The target was the iron-sulfur cluster insertion protein ErpA from an Actinomycetota bacterium: MSETLTHTVDLTEVARDKVRALIEAEANEELRLRIEVKTGGCSGFIYQLFFDEELSESDAVRDFNGVQVVVDMKSVPYLDGASIDYEDTIQKQGFTIDNPNAQSTCACGDSFG

The starting binder was an antibody Fv: VH: EVQLQQSGAELVKPGASVKLSCTASGFNFNFIALHWVKQRPEKGLEWIGRIYPGKGSPKYDPKFQDKATITADTSSNTAYLQLSSLTSEDTAVYYCAGADAPPSYYWGQGTTLTVSS VL: DIQMTQSPASLSASVGETVTITCRASGNINNLLAWYQQKQGKSPQLLVYNANNLADGVPSRFSGSGSGTQYSLKINSLQPEDFGSYYCQHYYKSLMTFGGGTKLEIK

Predicted complex (target, then binder):
Amino acid sequence: MSETLTHTVDLTEVARDKVRALIEAEANEELRLRIEVKTGGCSGFIYQLFFDEELSESDAVRDFNGVQVVVDMKSVPYLDGASIDYEDTIQKQGFTIDNPNAQSTCACGDSFG
Amino acid sequence: EVQLQQSGAELVKPGASVKLSCTASGFNFNFIALHWVKQRPEKGLEWIGRIYPGKGSPKYDPKFQDKATITADTSSNTAYLQLSSLTSEDTAVYYCAGADAPPSYYWGQGTTLTVSS
Amino acid sequence: DIQMTQSPASLSASVGETVTITCRASGNINNLLAWYQQKQGKSPQLLVYNANNLADGVPSRFSGSGSGTQYSLKINSLQPEDFGSYYCQHYYKSLMTFGGGTKLEIK
């Protein structure tokens, strides 16, 4: 009945530093990093990372030394133990998501990420 | 290469609606604000509003609250400006703009809208 | 809503003269103020940010000053390439509010 929904999504130091730099550049202290997950038919998880300046009562928030990561209630169960990282190489620049909950048994169930 | 590519010129009748587009490349589309700016001939720059595309919650200058609708589609990296109930006052060039660090914006090339009876 | 009031609306000056353009904010913008130059048919180009920081590649004859609600752009020793339109703009809270602009004509 009473469920303690734990937001356990981790943010690596590299990713945190990248998010901090992006938020500071926007000159908008209300920005937070939001992660959402959606499920499809025989698809796996589809992840979205984006900046959001709004916060609802049902959002779970973790603070990473001044950078806040927000997960909505619908996404929390699908993201337990997930980690957000950032890759900055010559050919690859972007956030990556390592989610131990990702399906590996359905041919069309792979996640983006 | 960061680029903002806008849709082509429009010629429309008064009272109609129009939807302009702005497609971003080289940006982290989910991590920037995308702005729309109006410039009438021989007039200054007027900010219409902005959107953070991932959430899709735009903000507007109050002057445009009832005229403009800003939306975005993250799957195509495209933002849209819809203008309703067009009048001759809506004849202008419309720019989209985005930045990694305001106020150092990258600007689209502009879309000319002509409202003519 | 913070509005920007820019003056003068137009200005004529000779090469070698010094001109000043001013901008007044209707509320505190925390010095998050930029100045732009726009040539006819072109997008705006950044000159000054954070009220007094010169953008990369901008000649040192341009300078910004001010704080609180009062800001100025000064152009020393005008050159022929300086004609065009100038705008102030605040970016407080990731907004993009412009002043009315100043059309600078070189005699």

The site on ErpA combined a hydrophobic patch (Leu22, Leu33, Leu49, Phe50, Phe51, Phe95), an acidic stretch from Asp52 to Glu54, and a helix ending at Glu26. Binder residues carry VH or VL, numbered sequentially along each chain; unlabelled residues are ErpA's. All structures and binding effects here were computed, not measured.

The first candidate combined VH Y52L and VL Y92D. VH Tyr52 had hydrogen-bonded to Glu26 and Asn28 and lain against Leu31 and Glu53; VL Tyr92 had no steady contact. The mutations raised predicted affinity and became the baseline, the design to beat. VH Leu52 kept the packing, while VH Ala33 and VL Tyr91 gained contacts with Glu26 and Ala27, respectively. A smaller side chain perhaps let the helix end settle closer.

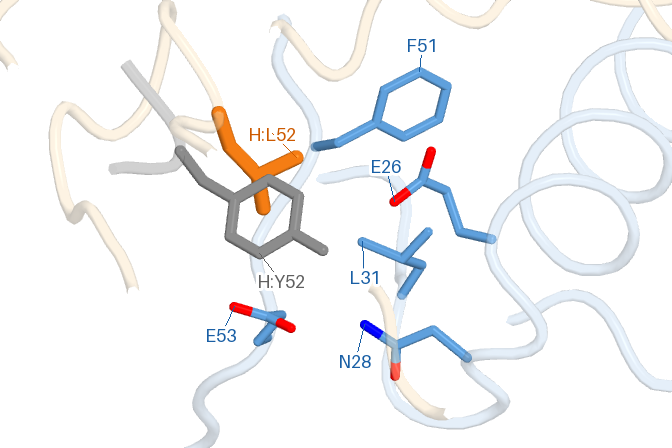
VH Y52L near Glu26, Leu31 and Glu53, with the old side chain gray, the new orange and target residues blue. Each close-up shows one of several predicted models, with close polar atoms joined by dashes; the description keeps to bonds found in a majority of the models.

Next came VH F31L, I32F and L52N. VH Phe31 had occupied the hydrophobic patch, VH Ile32 had grazed Phe51, and VH Leu52 had covered Leu31 and Glu53. With these mutations, predicted affinity fell sharply. VH Leu31 lost Leu33, VH Phe32 reached Leu22, and VH Asn52 traded its packing for a hydrogen bond to the Phe51 backbone, possibly a poor exchange.

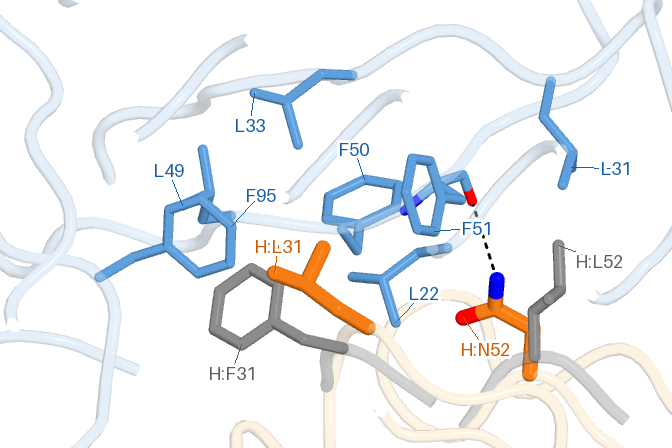
VH F31L and L52N with Leu31, Leu33, Phe51 and Phe95.

VH F31P, VH A101I and VL S94I followed. Besides the patch-bound phenylalanine, they replaced an alanine skimming Lys18, Ala21 and Leu22 and a serine hydrogen-bonded to Glu26 and Asn28. This candidate was predicted to engage ErpA far less strongly than the baseline. It could not be placed reliably, so contacts offered no explanation.

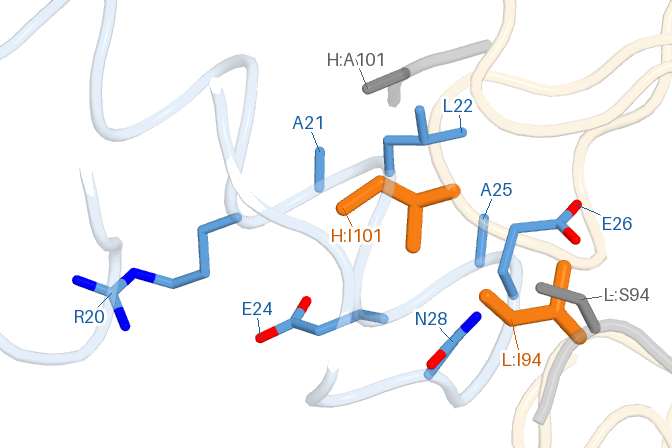
VL S94I and VH A101I laid onto the baseline pose, near Leu22, Glu26 and Asn28.

VH N30W and VL K93F replaced an asparagine lightly touching Leu49 through Phe51 and a lysine bonded backbone to backbone with Glu26 and Ala27. The result was a predicted affinity loss. VL Phe93 kept the Ala27 bond and met Asn28. VH Trp30 lay against Gln48, and its bulk may have dislodged VH Phe31, which lost Leu33 and Phe51.

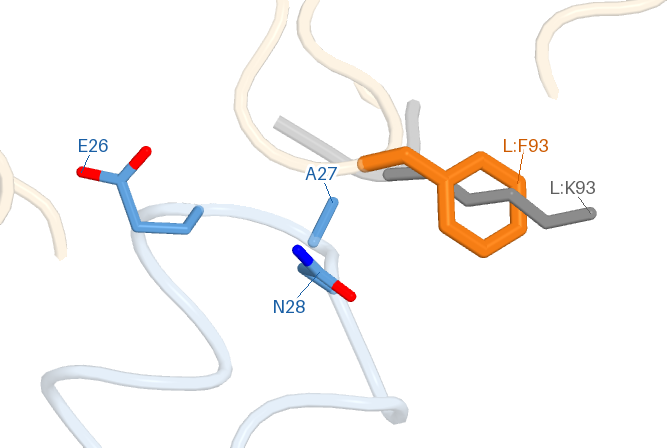
VL K93F beside Glu26, Ala27 and Asn28.

Another candidate carried VH K59R, VH A101Y and VL D92W. VH Lys59 had formed a salt bridge with Glu53, while the other two had brushed the helix and its end. The modelled consequence for binding was a large loss. No dependable pose emerged, though two large aromatics may have crowded the helix.

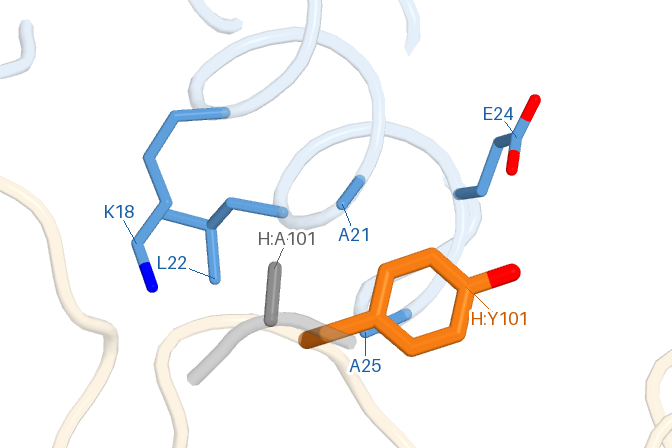
VH A101Y laid onto the baseline pose, near Lys18, Ala21 and Leu22.

VH G26R came with VL Y91L and S94K. The glycine had grazed Gln93, the tyrosine had rested on Ala27, and the serine had bonded to Glu26 and Asn28. These mutations lowered computed affinity. VH Arg26 still only grazed Gln93, and VL Leu91 touched Glu26 and Ala27. VL Lys94 lost the serine's bonds and VL Lys93 its bond to Ala27, suggesting that a long side chain unseated this loop.

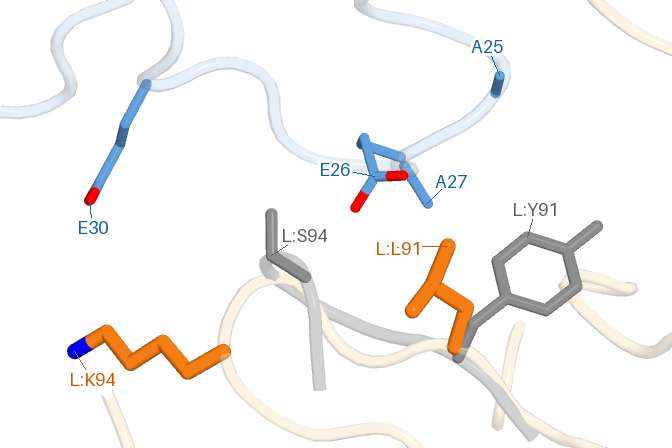
VL S94K and Y91L near Glu26, Ala27 and Glu30, with the old binder laid onto the new pose.

In VH I32V, A33I and K55L, the old isoleucine had skimmed Phe51, the alanine had met Glu26, and the lysine had crossed Phe50 to pair with Asp52 and Glu54. With this set, predicted affinity dropped steeply. VH Val32 made no steady contact, and VH Ile33 stayed on Glu26. VH Leu55 touched Asp52 but could form neither salt bridge, a likely cost.

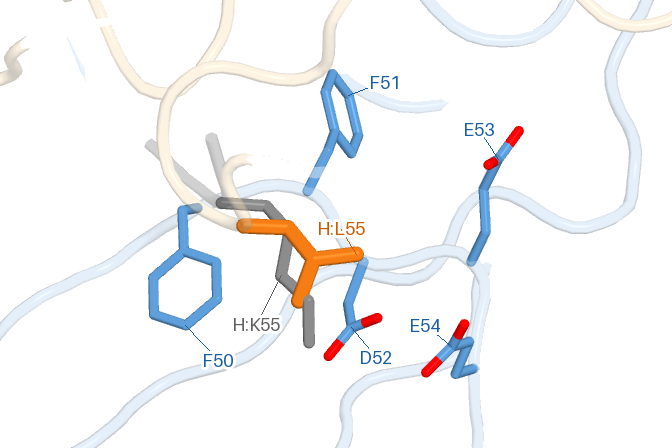
VH K55L beside Phe50, Asp52 and Glu54.

VH R50N, VH L52R and VL S94L replaced an arginine paired with Glu53, the leucine on Leu31 and Glu53, and the serine bonded to Glu26 and Asn28. The candidate was expected to bind far more weakly than the baseline. VH Arg52 bridged to Glu26 and Glu53, but the pose shifted: the salt bridges from VH positions 50 and 59 vanished, as did the VL serine's bonds. The new ion pairs apparently could not replace that network.

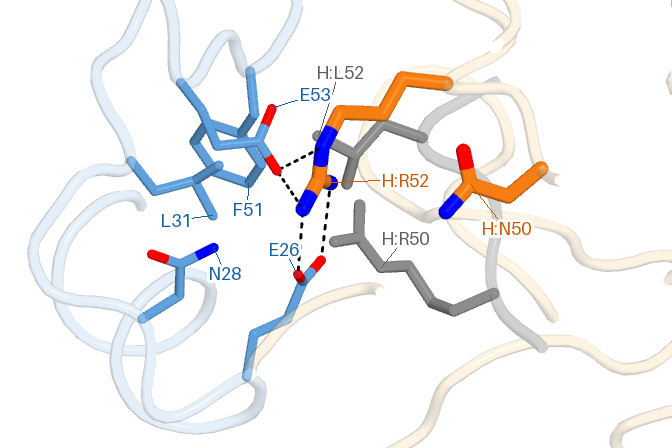
VH L52R and R50N near Glu26, Leu31 and Glu53.

VH F31L returned alongside VL S94G, changing the phenylalanine in the patch and the serine at Glu26 and Asn28. The pair gave a predicted affinity gain and became the baseline. VH Leu31 held the same patch residues except Leu33, and VL Gly94 kept only the backbone bond to Glu26. Contacts were lost rather than gained, so they did not explain the result.

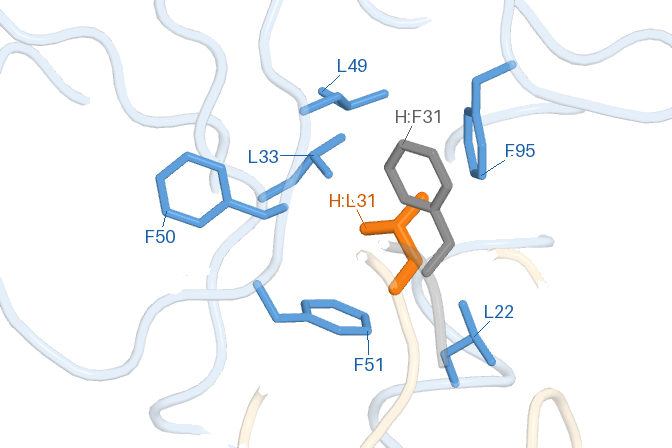
VH F31L among Leu33, Leu49, Phe50, Phe51 and Phe95.

VH N28I was then tried with VL Y91L and L95I. The asparagine had brushed Tyr86, Gly94 and Phe95, the tyrosine had sat on Ala27, and the leucine had no steady partner. The computed effect on binding was a gain, and all three were kept. VH Ile28 packed against Phe95 and Gly113, VL Leu91 met Glu26, and VL Ile95 stayed clear. VH Leu31 added Leu22 and Leu33, and VH Asn30 bonded to the Leu49 backbone, suggesting a snugger fit over the patch.

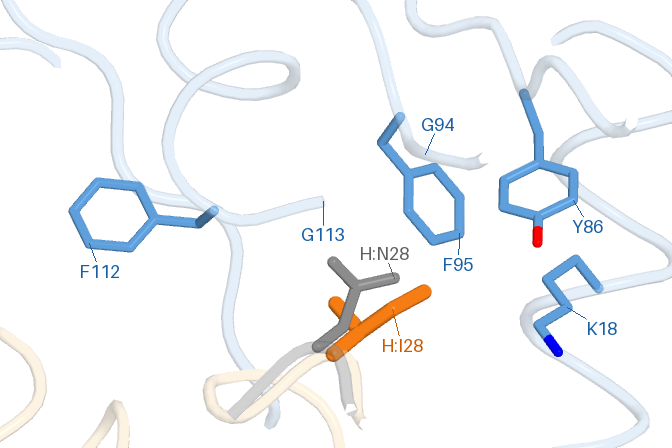
VH N28I near Tyr86, Phe95 and Gly113.

VH K55Y, VH A99S and VL G94D altered the lysine paired with Asp52 and Glu54, an alanine grazing Ala25, and a glycine now lightly touching Glu26 through Asn28. Together they lowered predicted affinity. VH Ser99 remained marginal, and VH Tyr55 touched Asp52 without the salt bridges. VL Asp94 bonded to Glu26 and Asn28 but brought negative charge near Glu53. Both charge changes plausibly suited this acidic surface poorly.

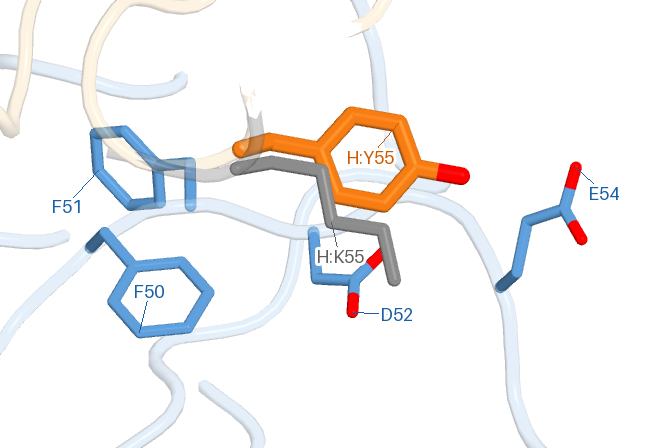
VH K55Y beside Phe50, Asp52 and Glu54.

VH L31F, D100M and P102W replaced the leucine in the patch, an aspartate skimming Lys18 and Leu22, and a proline against Ala21 and Ala25. With them, modelled affinity fell. VH Met100 made a backbone bond to Leu22, but VH Phe31 exchanged Leu22 for Leu49, and VH Trp102 kept only Ala25. VH Ile28 and VH Asn30 also lost patch contacts, perhaps displaced by the added bulk.

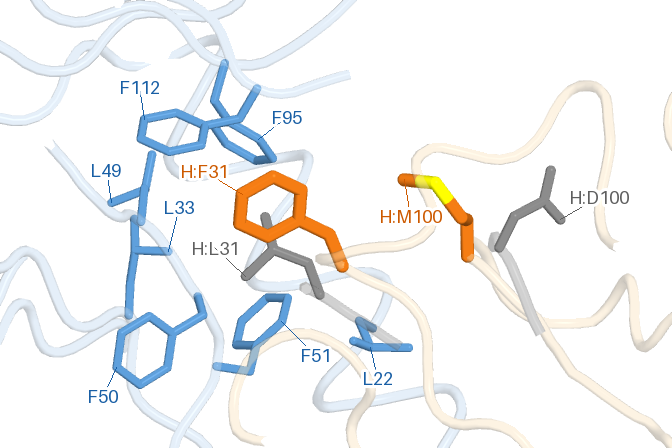
VH L31F and D100M with Leu22, Leu49 and Phe95.

In VH P53A, P103S and Y105R, neither proline had a steady contact, while the tyrosine had hydrogen-bonded to Glu26. This candidate was predicted to engage ErpA more strongly than the baseline, and replaced it. VH Arg105 formed a salt bridge with Glu26 and bonded to the Ala25 backbone, chemistry suited to a helix's C-terminal end. VH Ala53 and VH Ser103 stayed off the target but may have helped by relaxing their loops.

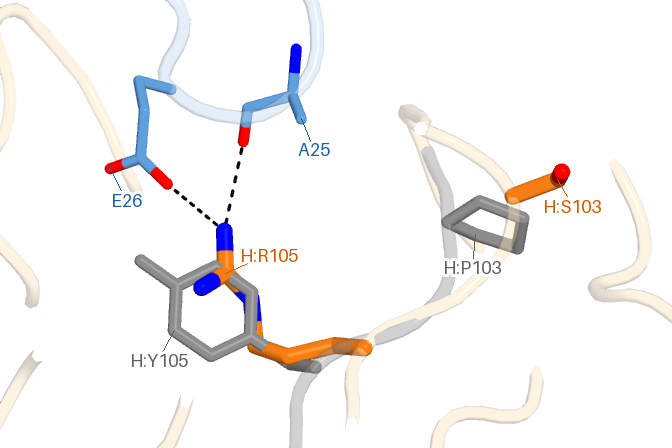
VH Y105R and P103S with Ala25 and Glu26.

VH H35Y and D100M changed a histidine hydrogen-bonded to Glu26 and the aspartate skimming the helix. Predicted affinity was about level, so the baseline stood. VH Tyr35 kept the bond and added packing, and VH Met100 lay against Leu22. VH Arg105 lost its salt bridge, which possibly offset those additions.

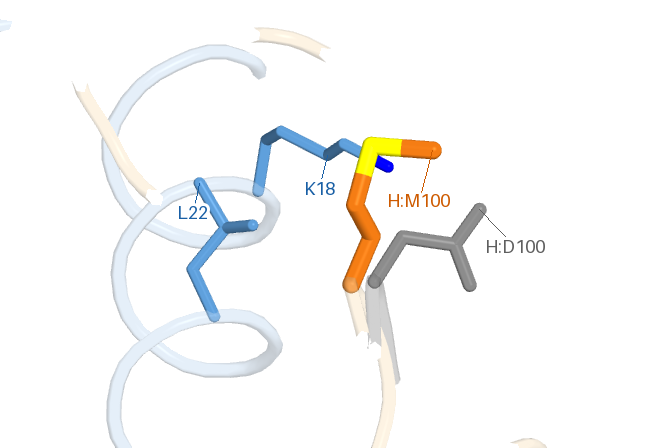
VH D100M beside Lys18 and Leu22.

VH I28N, VH A101S and VL G94S replaced the isoleucine on Tyr86, Phe95 and Gly113, an alanine grazing Ala21 and Ala25, and the glycine bonded to Glu26. They made little difference to computed binding and were not kept. VH Asn28 held only Phe95, VH Ser101 remained peripheral, and VL Ser94 regained hydrogen bonds to Glu26 and Asn28, perhaps balancing the lost packing.

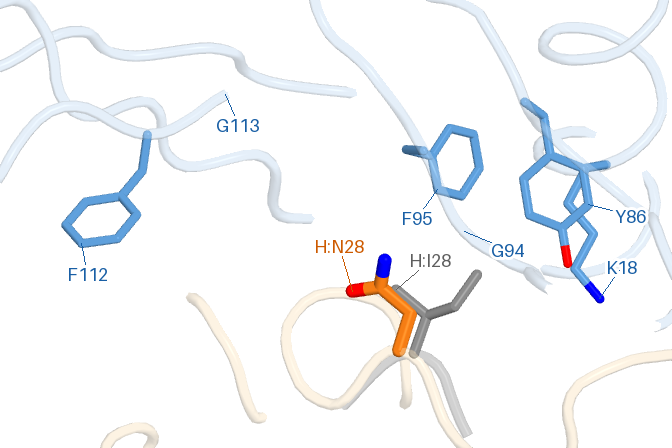
VH I28N near Tyr86, Phe95 and Gly113.

Among VH P58T, VH R105Y and VL N53K, only the arginine had steadily touched ErpA, at Ala25 and Glu26. The mutations left predicted affinity about unchanged, and the baseline stayed. VH Tyr105 hydrogen-bonded to Glu26 while the other two remained out of contact, suggesting that a salt bridge was not essential there.

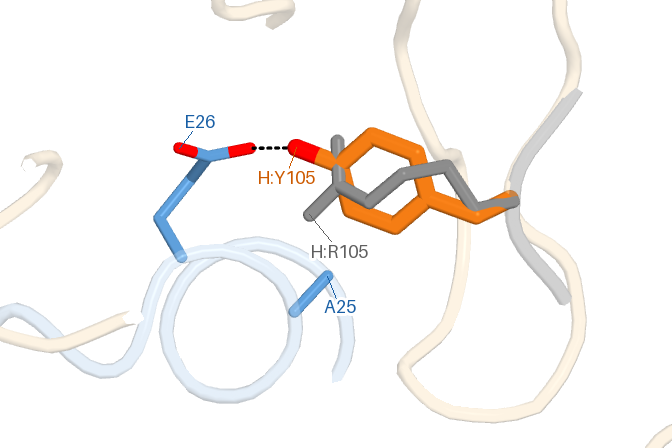
VH R105Y beside Ala25 and Glu26.

The best design was the thirteenth candidate, carrying VH N28I, F31L, Y52L, P53A, P103S and Y105R with VL Y91L, Y92D, S94G and L95I. Its interface was confidently modelled, and it was predicted to bind far better than the start: VH: EVQLQQSGAELVKPGASVKLSCTASGFIFNLIALHWVKQRPEKGLEWIGRILAGKGSPKYDPKFQDKATITADTSSNTAYLQLSSLTSEDTAVYYCAGADAPSSRYWGQGTTLTVSS VL: DIQMTQSPASLSASVGETVTITCRASGNINNLLAWYQQKQGKSPQLLVYNANNLADGVPSRFSGSGSGTQYSLKINSLQPEDFGSYYCQHLDKGIMTFGGGTKLEIK

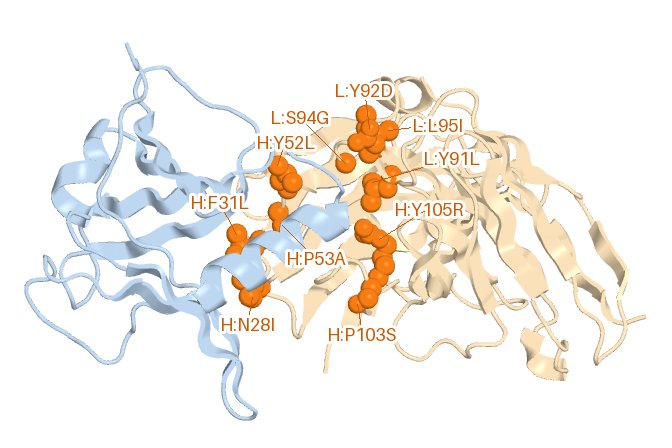
The final complex, with ErpA pale blue, the binder pale orange and mutated side chains as orange spheres.

Overall, the predictions favored aliphatic side chains on the hydrophobic patch: leucine at VH 31 and, less certainly, isoleucine at VH 28, with VH Asn30 bonding to the Leu49 backbone. At the acidic stretch they favored positive charge at VH 50, 55 and 59, beside a leucine at VH 52. Around Glu26 they favored hydrogen-bond donors at VH 35 and 105, and glycine or serine at VL 94 with its backbone close to the target.

Because mutations always came in groups, the things to avoid remained inferences: removing the salt bridges to the acidic stretch, placing a large or charged residue at VL 94, and adding bulk at VH 30, 101 or 102.